User: The target is dynein light chain from Schistosoma.

Target sequence: MENSKEKMEKMEHYAVEVTLEAMDQCTSHDSIADYIEKIFNTTYSGSWHCKVGKSFGSFDSYDSEYFFHYYIGNLAVFLYKSKQSTSLI

Starting minibinder: GPSGRPPTPEEAAERERLEAQLEALQGRIQEEQQEQYARAAAKGTPTAEDVVRYLSEPEELQEEYREIFQRLAALQ

Computed backbone of the complex, before any changes:
């Protein structure tokens, strides 16, 4: 009953952990985004993308259930899973 | 859907309205989260647990943001 909500909360917590780690290891928004994206692609299935320091706009197709958006200080983070491309072929 | 077809006028208007709402919400959420982050940072480097708590505290704004975002995703 609580598994789906609990899983998403844990995943968001991990995203924040990785973001704080990236901010400590990297100095540019692009390198922070790359750091987070690499970790999520390694840790979770699917194709993950991260954007840092950008305002939200239209993105390519994405899975609305696996989308995280948050601020740490002035740093805006958008981390999301793309829709499964194999279902489009 | 968006299989290379242009959106209908109704779809384009809905997308623009939702994007404007989302931008306004982002500004409100950002202001609240920046204040909470600054308070935590004054005590030392915030932990991930501290930050996650701040992200959840404006719960009504976060839920509204998620709802609008899901509607935009459905218009893709």
């Amino acid at each position: 009953m609580e598994n789906s909500k609990e899983k998403m909360e844990k995943m968001e917590h991990y995203a924040v952990e990785v973001t704080l780690e990236a901010m400590d290891q990297c100095t540019s928004h692009d390198s922070i985004a790359d750091y987070i994206e690499k970790i999520f692609n390694t840790t979770y299935s699917g194709s993950w993308h991260c954007k840092v320091g950008k305002s939200f706009g239209s993105f390519d197709s994405y899975d609305s259930e696996y989308f995280f958006h948050y601020y740490i200080g002035n740093l805006a983070v958008f981390l999301y899973k793309s829709k499964q491309s194999t279902s489009l072929i | 859907g968006p299989s290379g077809r242009p959106p209908t006028p109704e779809e384009a208007a809905e997308r623009e309205r939702l994007e404007a709402q989302l931008e306004a919400l982002q500004g409100r959420i950002q202001e609240e989260q920046q204040e909470q982050y600054a308070r935590a940072a004054a005590k030392g480097t915030p932990t991930a647990e501290d930050v996650v708590r701040y992200l959840s505290e404006p719960e009504e704004l976060q839920e509204e943001y998620r709802e609008i975002f899901q509607r935009l995703a459905a218009l893709q």

Advisor: All structures and effects of sequence changes here are computed predictions, not measurements.

User: In the binder's second helix, Phe69 rests against target Phe56, Tyr62 and Phe67. How does glutamine in place of Phe69 rate?

Advisor: Harmful to predicted binding, most likely. The mutant cannot be placed reliably on the target. A polar amide is probably a poor substitute for a ring in this aromatic patch.

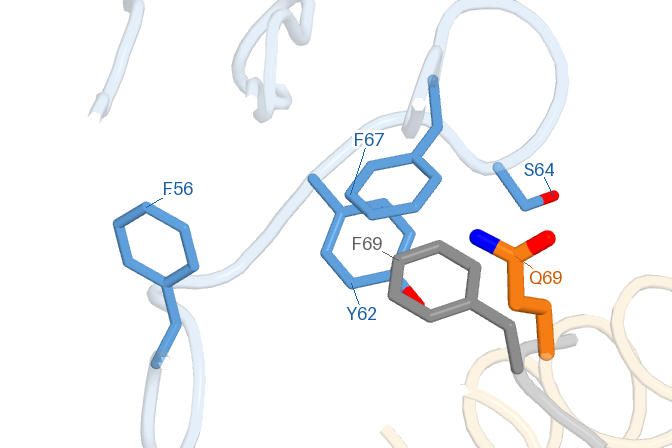
Glutamine (orange) in place of Phe69 (gray), with target Phe56, Tyr62 and Phe67 in blue. Throughout, dashed lines are the polar contacts of just the one model drawn; only those that persist from model to model count as bonds in the text.

User: What is the net effect of arginine in place of Glu19, which has no steady contact, plus leucine in place of Ala73, which touches target Tyr62?

Advisor: A predicted loss in binding, with an uncertain pose. Leucine may crowd Tyr62, but either change could be responsible.

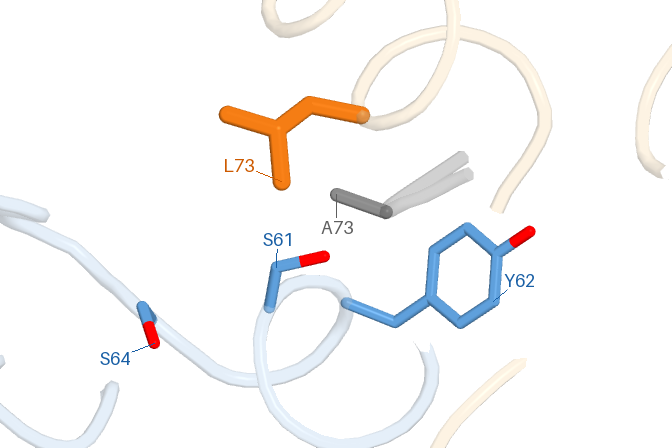
Leucine in place of Ala73, with target Ser61, Tyr62 and Ser64.

User: Binder Leu55 lies against target Tyr70. How does glutamate in its place stack up against the parent?

Advisor: Behind it in predicted binding, and no dependable pose emerges. Burying a charge against that ring is probably costly.

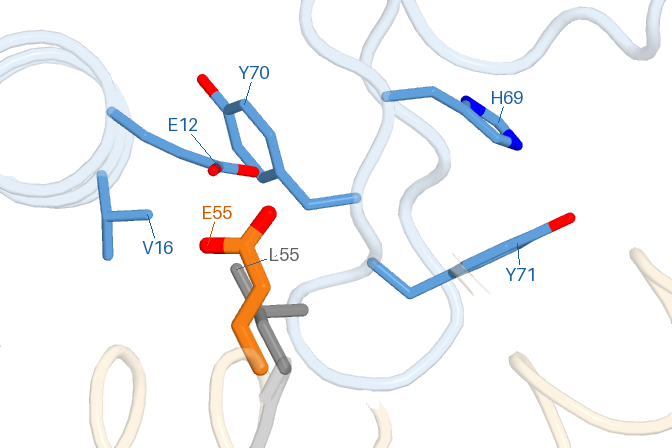
Glutamate in place of Leu55, with target Glu12, Val16 and Tyr70.

User: Tyr37, in the binder's first helix, covers target Ile72 and Gly73. Characterise lysine in its place.

Advisor: Unfavourable: predicted binding suffers, and the new contacts are unclear. Lysine may lack the broad face this surface needs.

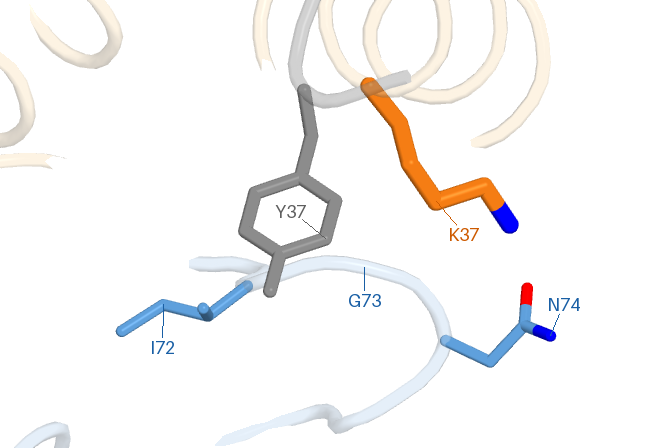
Lysine in place of Tyr37, overlaid on the parent's pose, with target Ile72, Gly73 and Asn74.

User: Rate tyrosine in place of Pro46, a binder loop residue that grazes target Leu20.

Advisor: Most likely harmful in the prediction, which leaves the binder's placement unsettled. So slight an original contact does little to explain this.

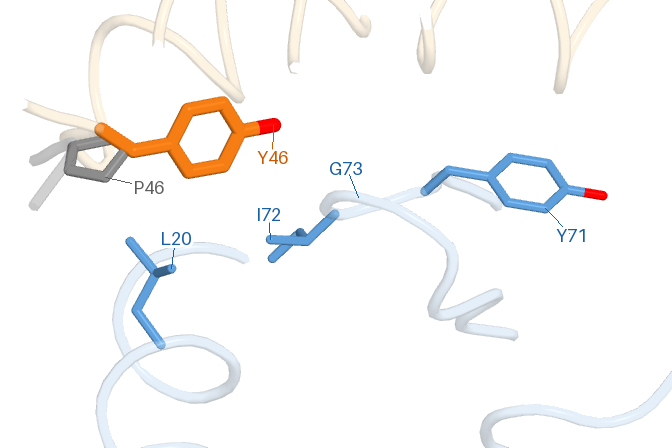
Tyrosine in place of Pro46, with target Leu20, Tyr71 and Ile72.

User: And the net effect of the much smaller serine in place of Pro46?

Advisor: A loss in modelled binding, again without a clear pose. Since both large and small replacements fall behind, proline may matter by stiffening the loop between the helices.

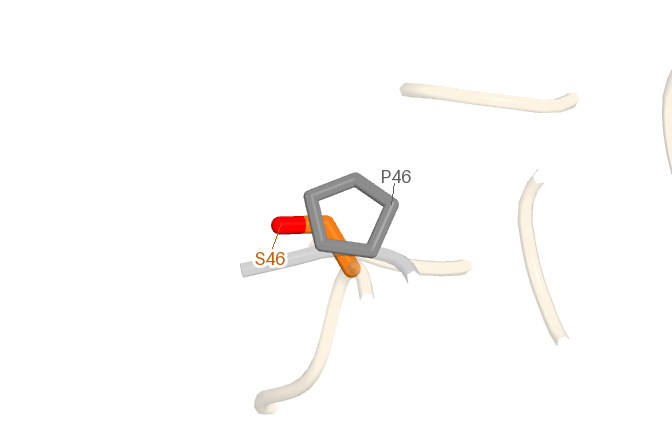
Serine in place of Pro46, with no target residue near enough to draw.

User: How does arginine in place of Tyr37, over target Ile72 and Gly73, compare with the parent?

Advisor: It is predicted to trail, with its position unresolved. As with lysine, a flexible, charged chain seems ill suited to this nonpolar spot.

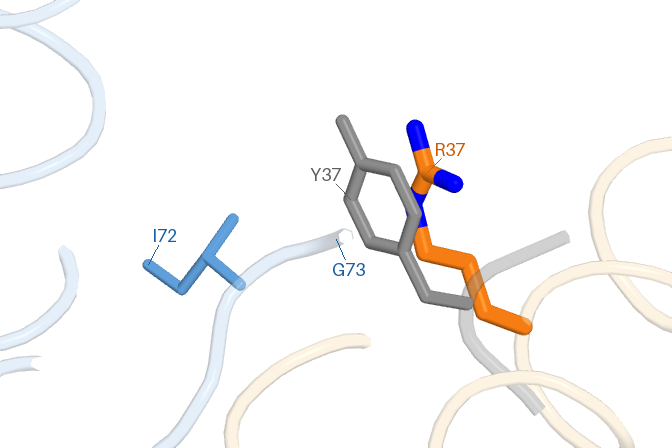
Arginine in place of Tyr37, with target Ile72 and Gly73.

User: Binder Leu22 touches target Phe56, and binder Glu49 brushes target His13. Characterise tyrosine in place of Leu22 with asparagine in place of Glu49.

Advisor: Neutral: predicted binding is about the same. Tyr22 meets target Phe59 instead, and Asn49 hydrogen-bonds to His13. The new contacts may merely replace the old. Neither change is kept.

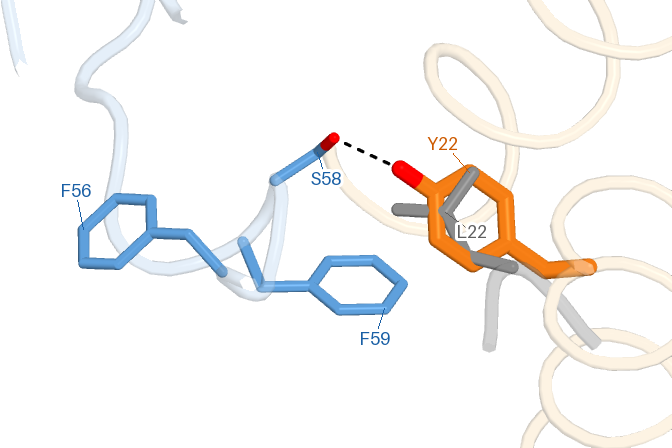
Tyrosine in place of Leu22, with target Phe56, Ser58 and Phe59.

User: Rate histidine in place of Ala48, which sits against Glu17 on the target's helix.

Advisor: Probably harmful to computed binding. No trustworthy pose results, though a ring may be too bulky where the helices meet.

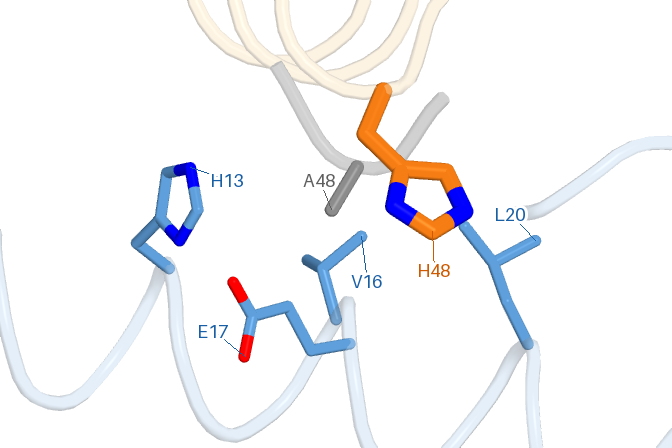
Histidine in place of Ala48, overlaid on the parent's pose, with target His13, Val16, Glu17 and Leu20.

User: Binder Leu55 contacts target Tyr70, while binder Tyr65 touches and hydrogen-bonds to target His69. What is the net effect of methionine in place of Leu55 plus arginine in place of Tyr65?

Advisor: Essentially none is predicted. Met55 reaches target Glu12 and Val16 as well as Tyr70. Arg65 lies against His69, bonding to its side chain and backbone, but binder Gln34 loses its hydrogen bond to target Asn74. Gains and losses may cancel, and the parent stays.

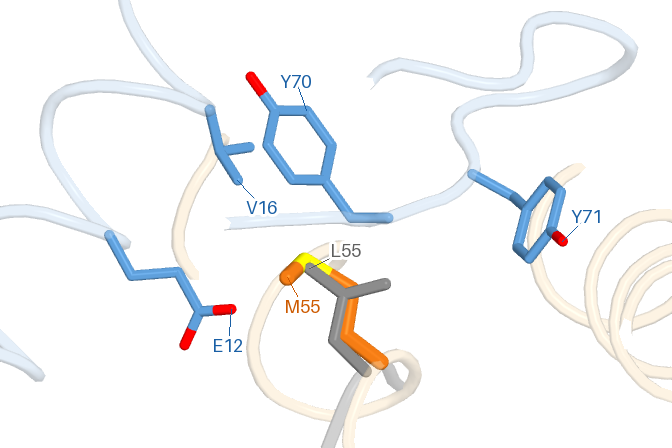
Methionine in place of Leu55, with target Glu12, Val16 and Tyr70.

User: How does leucine in place of Tyr37, at target Ile72 and Gly73, stack up?

Advisor: Behind the parent in the prediction, with no reliable placement. Taken with lysine and arginine, this suggests that being nonpolar is not enough and that tyrosine's shape or reach matters.

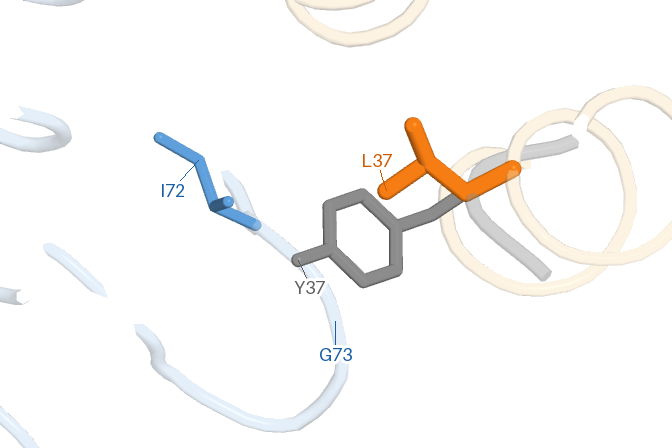
Leucine in place of Tyr37, overlaid on the parent's pose, with target Ile72 and Gly73.

User: Characterise glutamate in place of Tyr65, the partner of target His69.

Advisor: Favourable: predicted binding improves, and this mutant becomes the parent. Glu65 keeps both the packing and the hydrogen bond with His69, while the backbone of binder Phe69 gains a hydrogen bond to target Tyr62. A carboxylate may suit histidine better, or the smaller side chain may let the helix settle.

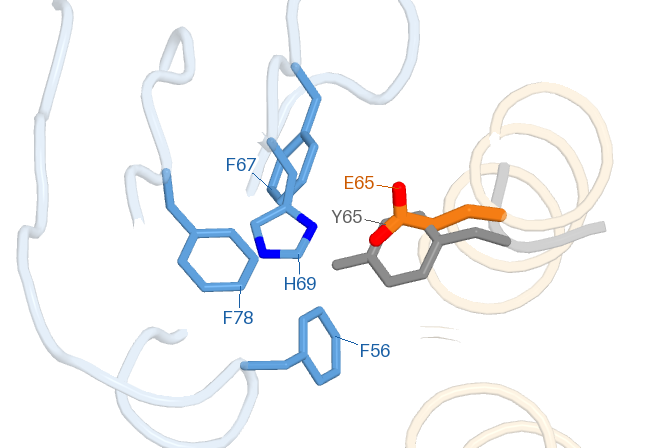
Glutamate in place of Tyr65, with target Phe56, Phe67, His69 and Phe78.

User: In this parent, Gln26 touches target His69 and Pro58 has no steady contact. Rate aspartate in place of Gln26 with asparagine in place of Pro58.

Advisor: Most likely beneficial, by a large predicted margin, so both are carried forward. Asp26 meets target Phe56 and Tyr71 and hydrogen-bonds to the latter, while Asn58 finds no lasting partner. Binder Leu55 now reaches target Glu12, and binder Glu59 forms a salt bridge with target Lys5, though binder Gln33 stops packing against Tyr71. The new hydrogen bond may help, as may removing a proline from the second helix, but their shares cannot be separated.

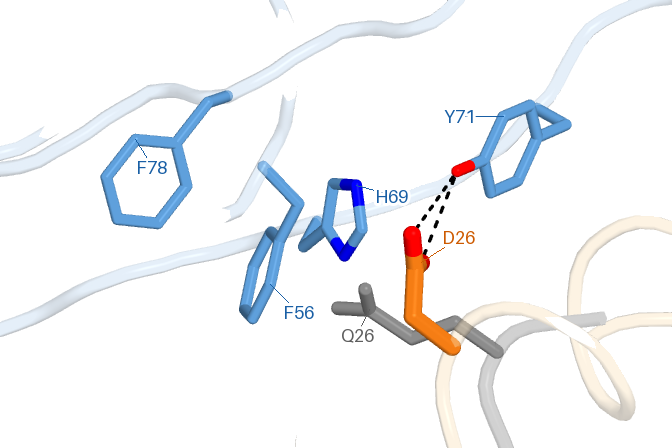
Aspartate in place of Gln26, with target Phe56, His69 and Tyr71.

User: Binder Gln70 makes no consistent target contact. What is the net effect of phenylalanine in its place?

Advisor: A gain in predicted binding, making this the new parent. Phe70 lies against target Ser64, and its backbone hydrogen-bonds to target Tyr62. Binder Phe69 picks up target His69, while binder Glu65 loses its hold on that histidine and binder Ile29 leaves target Tyr71. Better coverage of the target's loop may outweigh those losses.

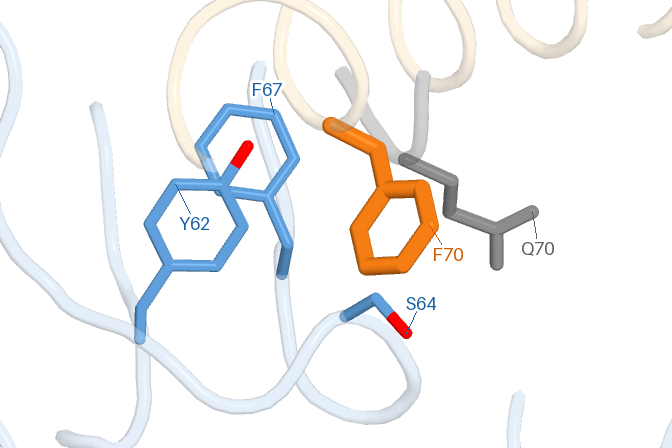
Phenylalanine in place of Gln70, with target Tyr62, Ser64 and Phe67.

User: How does arginine in place of Ser56, which has no regular target partner, compare with that parent?

Advisor: Roughly level in predicted binding, so it is not kept. Arg56 touches target Glu9 and binder Ile29 regains target Tyr71. However, binder Arg66 loses its hydrogen bond to the backbone of target Ser64, and binder Phe69 leaves target His69. The trade appears even.

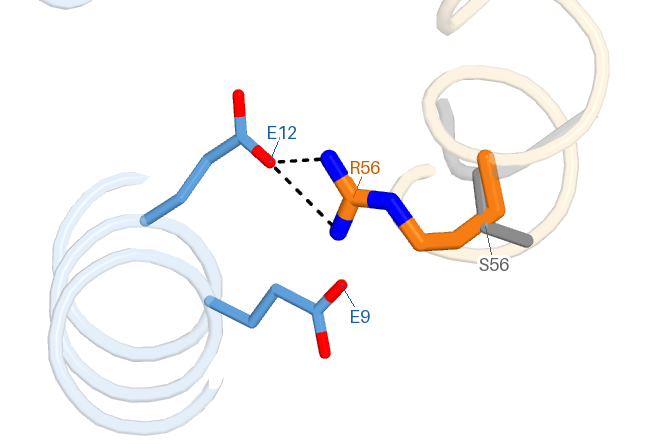
Arginine in place of Ser56, with target Glu9 and Glu12.

User: Binder Leu55 now sits against target Glu12 and Tyr70. Characterise phenylalanine in its place.

Advisor: Strongly unfavourable: predicted binding suffers greatly. Phe55 keeps both contacts and adds target Val16. Binder Gln33 packs against target Tyr71 again, but binder Tyr54 loses its hydrogen bond to that residue's backbone. Methionine reaches the same three residues without a net loss in its double mutant, so the rigid ring may be wedging the helix out of position.

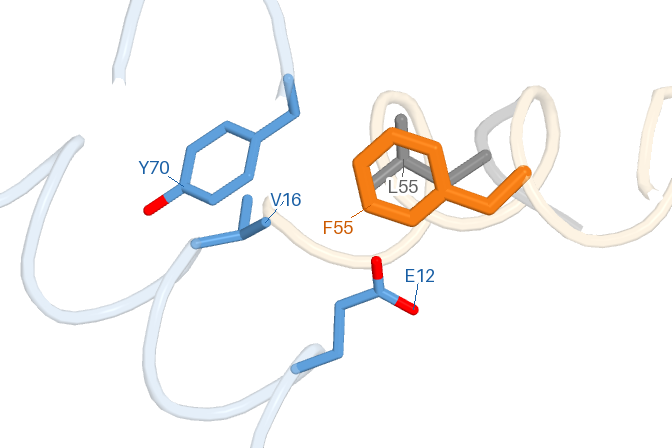
Phenylalanine in place of Leu55, with target Glu12, Val16 and Tyr70.

User: Which design is best overall, and what does this target want?

Advisor: The best carries aspartate in place of Gln26, asparagine in place of Pro58, glutamate in place of Tyr65 and phenylalanine in place of Gln70. It is predicted to bind far better than the start, with a confidently modelled interface.

Final sequence: GPSGRPPTPEEAAERERLEAQLEALDGRIQEEQQEQYARAAAKGTPTAEDVVRYLSENEELQEEEREIFFRLAALQ

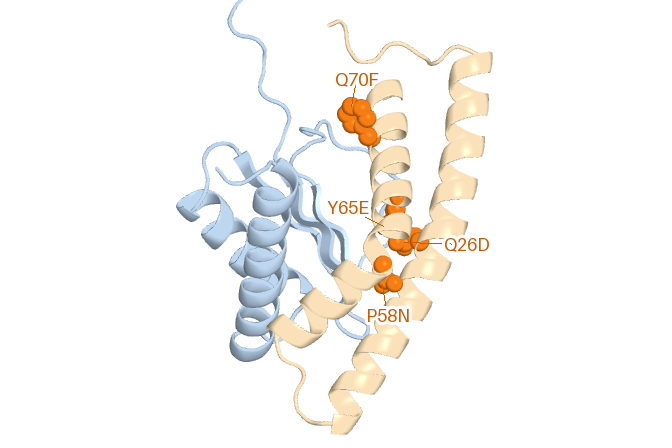
The final complex, with the target pale blue, the binder pale orange and the changed side chains as orange spheres.

The predictions favour aromatic binder residues at three positions: Tyr37 over target Ile72 and Gly73, Phe69 against target Phe67, His69 and Phe78, and Phe70 beside target Ser64. Along the target's helix, they favour a small Ala48 and an aliphatic Leu55, with binder Val51 and Val52 completing the packing.

Polar binder residues supply the rest. Asp26 hydrogen-bonds to target His69 and Tyr71, Glu59 pairs with target Lys5, and Gln33, Tyr54, Gln62 and Arg66 bond to the target's backbone. Glutamate is favoured over tyrosine at binder position 65, although its direct contact does not persist.

In the binder, the predictions argue against replacing Tyr37 or the loop's Pro46, putting glutamine at 69, adding bulk at 48, or placing a negative charge or rigid ring at 55. Extra contacts alone do not ensure a predicted gain, especially when existing hydrogen bonds are lost.